Target, bacterial aminodeoxychorismate/anthranilate synthase component II: MPKKLLLIDNYDSFTYNLVQYFQALGLAVTVKRNDEITLAEAVDFLPDFLVFSPGPGTVENPDDIGVGPALFNAFRGKIPILGVCLGHQMMGHIFGGKIIKIEPQHGKRWPMKVLDKSGLFKDFNDTFEGMRYHSMVVEPGSFDEALKVTAVTDDGHQHIMAFEKPDEKLFAVQFHPESIGTKEGLKILENFIKS

Starting binder, a nanobody: EVQLVESGGGLVQPGGSLRLSCAASGGTSDDYAMGWFRQAPGKEREFVAAIIVRLDVKAYADSVKGRFTISADNSKNTAYLQMNSLKPEDTAVYYCAKRSRGSLSDWGQGTLVTVSS

Predicted complex (target, then binder):
């Protein structure tokens, strides 16, 4: 039987793109909105992977992330977890990170600098382009040192674009690997499921 | 088909403790979840606790957090529910259930827990 991925949908307009990519990688994907599943139901589901989607909300509003923190805390260190955009921010926040405002990015392809090639960016060049749809980032230096920053914007700002904690199988990206504009997005998701 | 036998119920005073056991027979997977549910007279069956045995990932109903602990011994094919600081509201018939990939156990007869002063 194929491995099972539980995708927690934070009411993202493009969740279907993530679903299609993971299905193309051979996974059985189940989508549940962050207010339509309980921890008990996630335990009963027996997931092999857990993914938190993008979304329009903020991590400071509990209703915007729903069951996300409870699922994250229960499954961290047990199965691989990926957070995308809002999911990245949620994970950073759980590790004590501050979410700060920046100049909004409304669907812009952006150069990223790879800082570590042992996880999501295995077999990557030193730079790649990723699509950004966000107006907030996790503030550098504001979170637990256990999180390793693995990619930043390739510019003077060096905004955090990815962090990882391999010993707990945690991976997070601020940019959108599911976007057509992120040409290497499928490779990132493949590296996640093979981690 | 998976067969489940609950045991360990009884009469206990408020503040007391009991340990329930759920012995499983049948099934073929190391990757499964065990759950405890309870039903008081005149009420619907409600979730109490669950565990993914291989991962030791646990979930609890809010009403029992901090008082109940679920565990499993895969070598004995048995799940346990340690119930501490029992209250009259915990009085119910307790049922276990097992979920494996592609299979779901039926409910057993349950084990009665009565908390009364």

The site combined hydrophobic target residues (Leu39, Ala40, Val43, Leu46, Ala74, Phe75, Ile79) with charged ones (Lys4, Asp44, Asp48, Lys78). The nanobody's CDR2 covered much of the hydrophobic surface, while CDR3 reached the acidic residues. Numbering is sequential along each chain rather than by an antibody scheme.

All structures, and all judgments of whether binding rose, fell or held, were computed rather than measured. Each variant was compared with its parent sequence, the best design up to that point.

## Variant 1: Y32Q

The binder's Tyr32, in CDR1, only grazed target Leu46. With Y32Q in place, predicted binding was weaker than for the parent sequence. Gln32 also grazed Leu46, but binder Leu55 lost contact with target Ile79. The aromatic ring may have supported the neighboring loops indirectly.

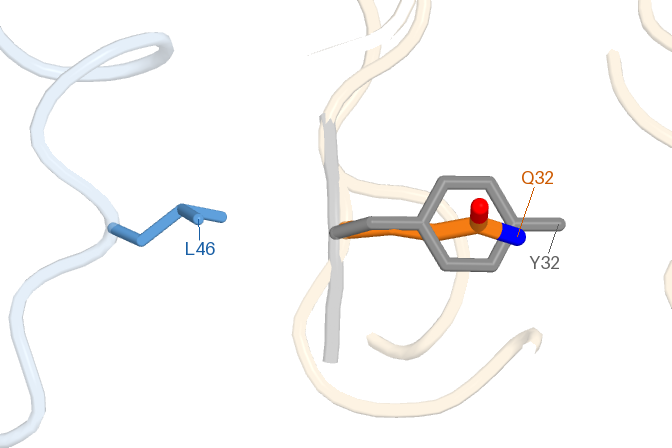
Y32Q beside target Leu46, with the old side chain gray, the new one orange and target residues blue. In every panel, a dashed line is a polar contact in that particular model; the text counts only contacts that most of the models share.

## Variant 2: I52Y

Ile52, in the binder's CDR2, rested against target Val43, Leu46 and Phe75. With this mutation, predicted binding went up, and I52Y was carried forward.

Tyr52 lay against target Leu46 and Pro47, plausibly because a flat ring suits these nonpolar surfaces. Binder Leu55 gained contact with target Phe75 and binder Arg101 with Leu46, although binder Ala33 left Leu46. A like-charge approach between binder Asp31 and target Asp48 also disappeared.

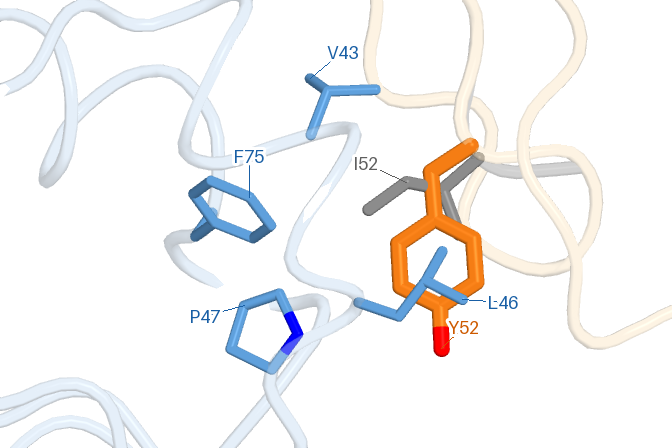
I52Y with target Val43, Leu46, Pro47 and Phe75.

## Variant 3: D31K+Y32L+I51V

Binder Asp31 and Tyr32 skimmed target Leu46, and Ile51 in CDR2 skimmed target Val43. Predicted recognition was far poorer than for the parent sequence. No reliable binding arrangement emerged, and such marginal original contacts did not explain the loss.

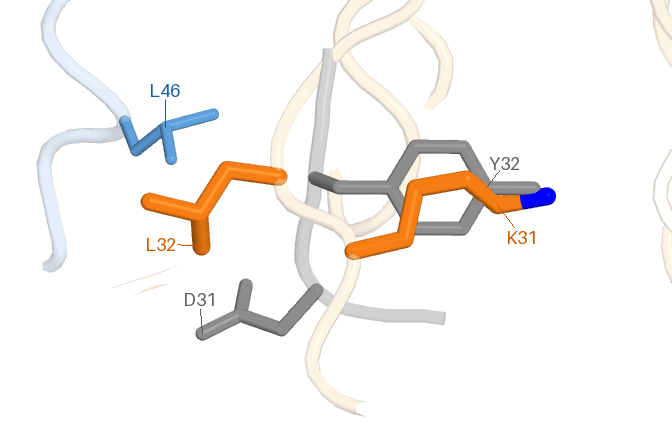
Y32L and D31K near target Leu46, overlaid on the parent's pose.

## Variant 4: Y52V+V57M+R101M

Binder Tyr52 lay on target Leu46 and Pro47, and Val57 on target Ala74, Phe75 and Lys78. Arg101, in CDR3, touched target Met1 and Leu46, hydrogen-bonded to the Leu46 backbone and formed a salt bridge with Asp48, despite the nearby positive Lys4.

These mutations greatly reduced predicted binding, leaving the complex uncertain. Methionine cannot reproduce arginine's polar interactions, but losing the ring or enlarging residue 57 could also have mattered.

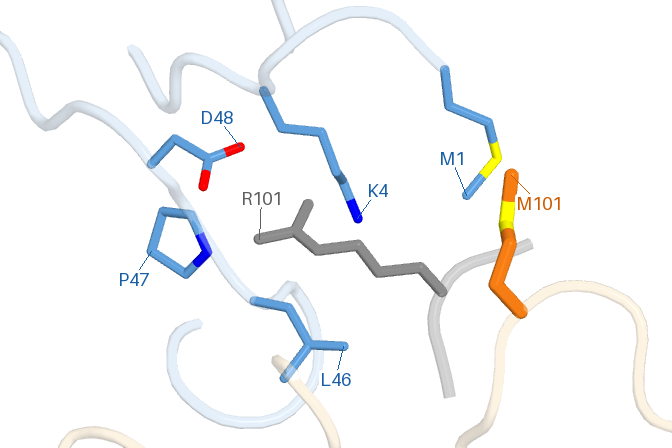
R101M overlaid on the parent's pose, near target Met1, Lys4, Leu46, Pro47 and Asp48.

## Variant 5: I51L+D56H+R101N

Binder Ile51 brushed target Val43, Asp56 made a backbone hydrogen bond to target Lys78, and Arg101 held target Leu46 and Asp48. The modelled complex was much less tight than the parent's, with no dependable geometry. Short, neutral asparagine could not have kept the salt bridge, though its share of the loss was unknown.

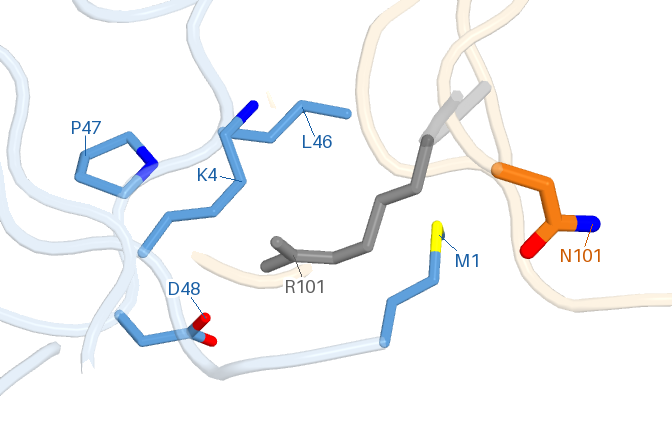
R101N overlaid on the parent's pose, near target Lys4, Leu46 and Asp48.

## Variant 6: L55F+R99D+R101K

Binder Leu55 touched target Phe75, Lys78 and Ile79, with a backbone hydrogen bond to Lys78. Arg99 and Arg101 paired with target Asp44 and Asp48, respectively. The change badly hurt predicted binding, and the nanobody could not be placed reliably. Asp99 would have set one negative charge against another, a plausible cause among several.

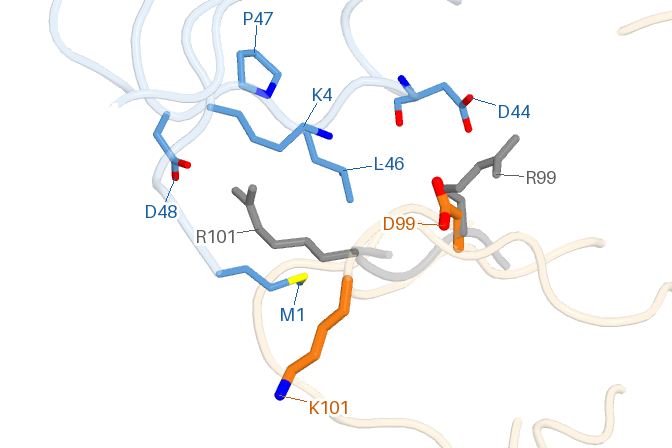
R101K and R99D overlaid on the parent's pose, near target Asp44, Leu46 and Asp48.

## Variant 7: D31G+Y52F+S100A

Binder Tyr52 covered target Leu46 and Pro47, while Asp31 and CDR3's Ser100 only brushed Leu46. With these mutations in place, predicted binding was far weaker, and no trustworthy pose remained. Keeping an aromatic ring was insufficient here; the missing hydroxyl or altered loop flexibility might have been responsible.

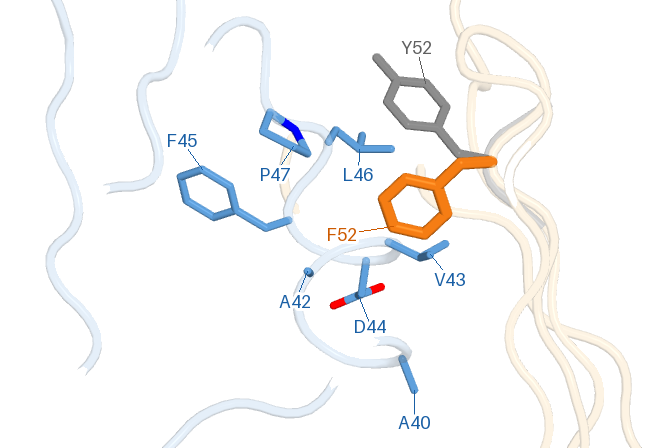
Y52F overlaid on the parent's pose, near target Val43, Leu46 and Pro47.

## Variant 8: Y52K+D56E+S100N

Binder Tyr52 contacted target Leu46 and Pro47, Asp56 hydrogen-bonded through backbone to target Lys78, and Ser100 skimmed Leu46. Predicted binding dropped steeply, without a convincing pose. Lysine may have suited the nonpolar patch poorly, but it was not tested alone.

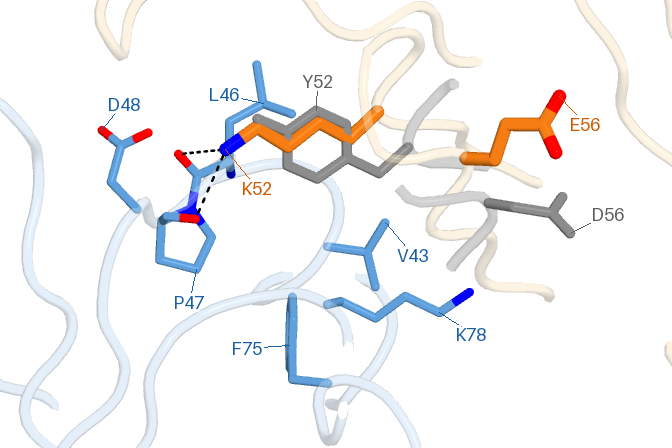
Y52K and D56E with target Leu46, Pro47, Phe75 and Lys78.

## Variant 9: R99K

Binder Arg99, in CDR3, lay against target Asp44 and formed a salt bridge with it. Predicted recognition was about equal to that of the parent sequence, which was retained. Lys99 kept the contact without the bridge, suggesting that a nearby positive side chain sufficed.

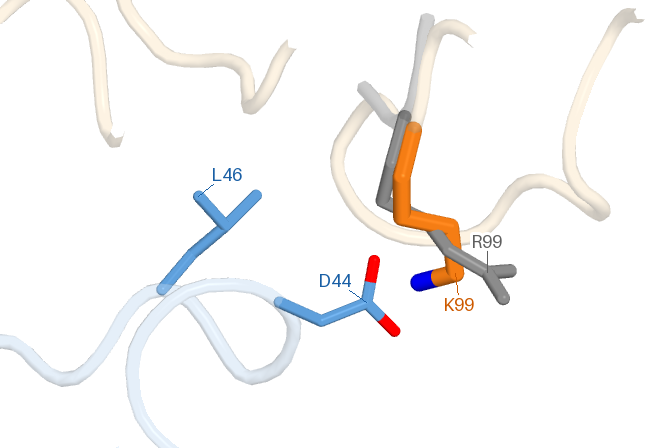
R99K with target Asp44 and Leu46.

## Variant 10: K58T

Binder Lys58, in CDR2, made only glancing contact with target Leu39. The mutation did essentially nothing to predicted binding and was not kept. Thr58 was equally peripheral, which probably explained the tolerance.

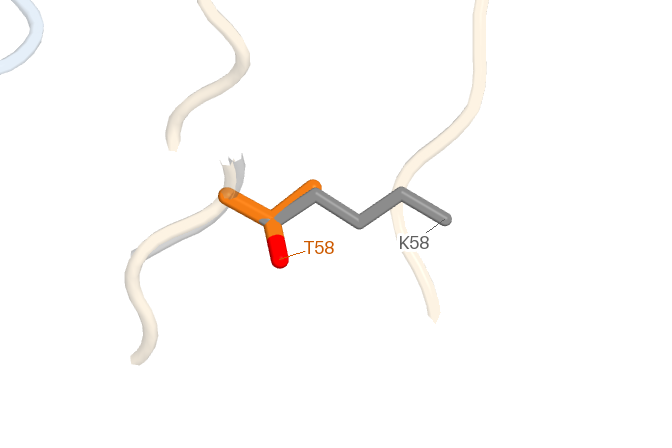
K58T, with no target residue close enough to be drawn.

## Variant 11: R99K+L104G+S105K

Binder Arg99 paired with target Asp44, whereas Leu104 and Ser105, further along CDR3, had no consistent target contact. This variant was predicted to bind more tightly and became the parent sequence.

Lys99 still touched Asp44, Lys105 now supplied the salt bridge to it, and Gly104 made no lasting contact. Since R99K alone had been neutral, the gain probably involved Lys105, a CDR3 reshaped by glycine, or both. Elsewhere, binder Arg101 gained contact with target Lys4, binder Leu55 left target Phe75, and binder Asp31 again approached target Asp48.

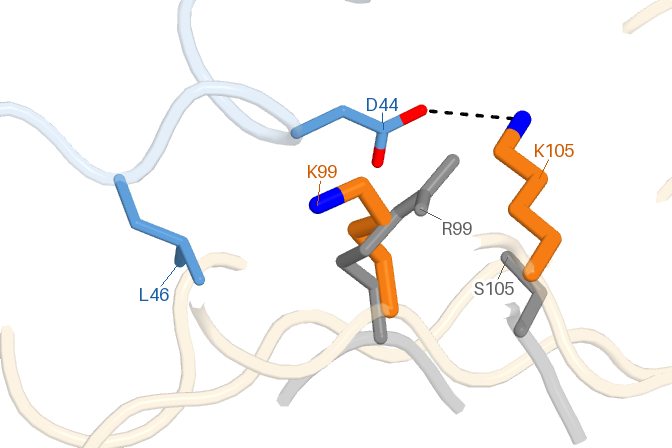
R99K and S105K with target Asp44 and Leu46.

## Variant 12: Y32Q+Y52L+R54L

In the new parent, binder Tyr52 touched target Leu46, Pro47 and Phe75. Tyr32 grazed Leu46, and Arg54 in CDR2 grazed target Asp48. The change hurt predicted binding severely.

Leu52 reached only Leu46, Gln32 still grazed it, Leu54 had no stable contact, and binder Leu55 stopped resting on target Lys78. Reduced nonpolar coverage probably contributed, although Y32Q had already been unfavorable alone.

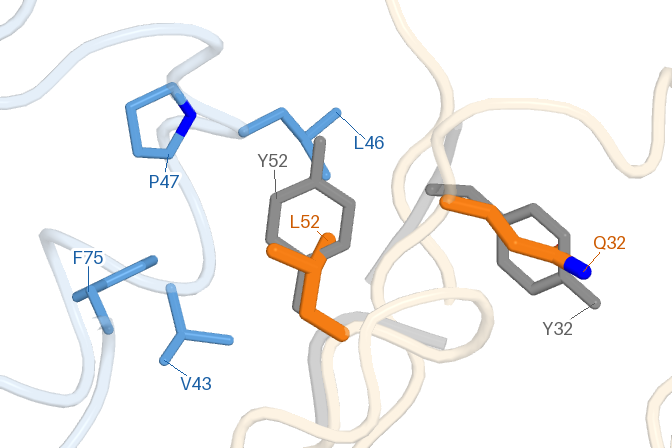
Y52L and Y32Q with target Val43, Leu46, Pro47 and Phe75.

## Variant 13: D56N

Binder Asp56 now only brushed target Lys78. With D56N in place, predicted binding was about the same, and the parent sequence stood. Asn56 brushed Lys78 too, so the negative charge apparently contributed little.

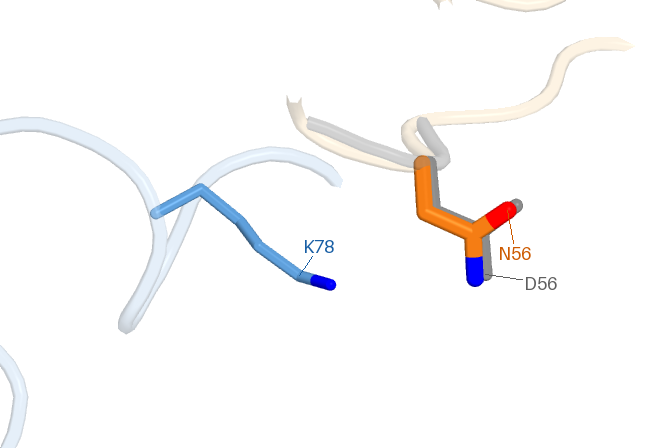
D56N beside target Lys78.

## Variant 14: D31Y+A33Y+Y52F

Binder Asp31 sat near the like-charged target Asp48, Ala33 in CDR1 touched target Val43, and Tyr52 covered Leu46, Pro47 and Phe75. Predicted binding fell sharply, with no credible placement. Tyrosine may have been too bulky for position 33, though the other mutations could also have contributed.

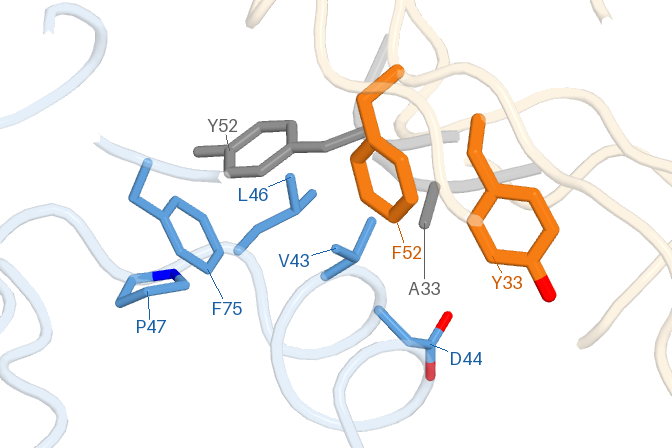
Y52F and A33Y with target Val43, Leu46, Pro47 and Phe75.

## Variant 15: Y32W+A59S+S100R

Binder Tyr32 and Ser100 skimmed target Leu46, while Ala59 in CDR2 rested on target Leu39 and Ala40. Predicted recognition was much poorer than the parent's, and the pose was unresolved. Crowding near Leu46 or a hydroxyl against the nonpolar helix were both possible causes.

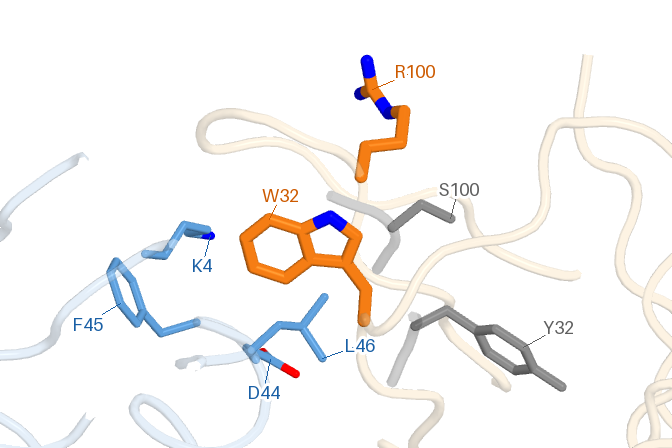
Y32W and S100R overlaid on the parent's pose, near target Lys4, Asp44, Phe45 and Leu46.

## Variant 16: A33H+Y52M+K58G

Binder Ala33 touched target Val43, Tyr52 spanned Leu46, Pro47 and Phe75, and Lys58 grazed target Leu39. The mutations reduced predicted binding drastically and left no well-defined complex. Added bulk at 33, loss of the ring at 52 or a looser backbone at 58 might each have played a part.

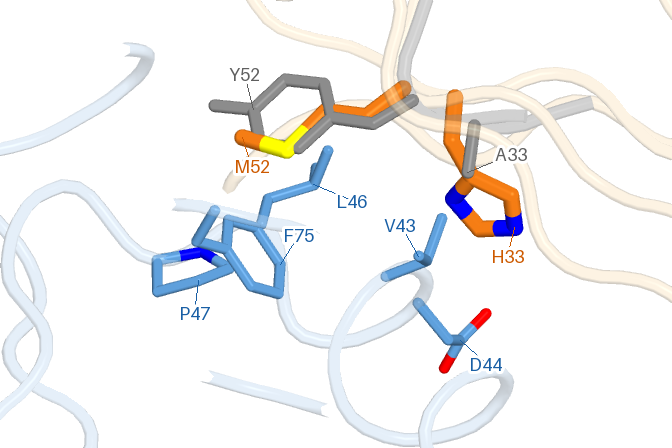
Y52M and A33H with target Val43, Leu46, Pro47 and Phe75.

## The resulting design

The best design was variant 11, carrying I52Y+R99K+L104G+S105K. It was predicted to bind far better than the starting nanobody, with a confidently modelled interface.

Final sequence: EVQLVESGGGLVQPGGSLRLSCAASGGTSDDYAMGWFRQAPGKEREFVAAIYVRLDVKAYADSVKGRFTISADNSKNTAYLQMNSLKPEDTAVYYCAKKSRGSGKDWGQGTLVTVSS

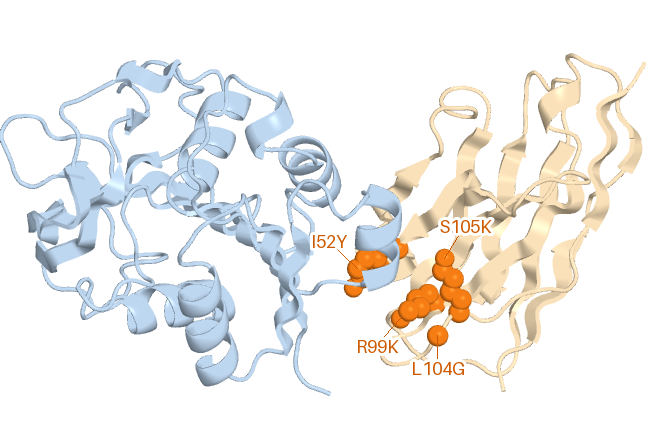
The final complex, with the target pale blue, the binder pale orange and side chains differing from the start as orange spheres.

The predictions favored tyrosine at binder position 52, over target Leu46, Pro47 and Phe75. It beat isoleucine directly, and every later replacement fared far worse, though always alongside other mutations. Around it, the best design kept nonpolar binder residues: Ala33 on target Val43, Phe47 on Ala40, Leu55 on Lys78, Val57 on Ala74, Phe75 and Lys78, and Ala59 on Leu39 and Ala40.

The target's acidic residues appeared to favor positive CDR3 side chains: Lys99 and Lys105 at Asp44, with Gly104 alongside, and Arg101 at Asp48 and the Leu46 backbone. Binder positions 56 and 58 tolerated the single mutations tried.

The predictions argued against glutamine at 32. Less certainly, because these came only in combinations, they argued against bulk at 33, an acid at 99, and replacing Tyr52 or Arg101.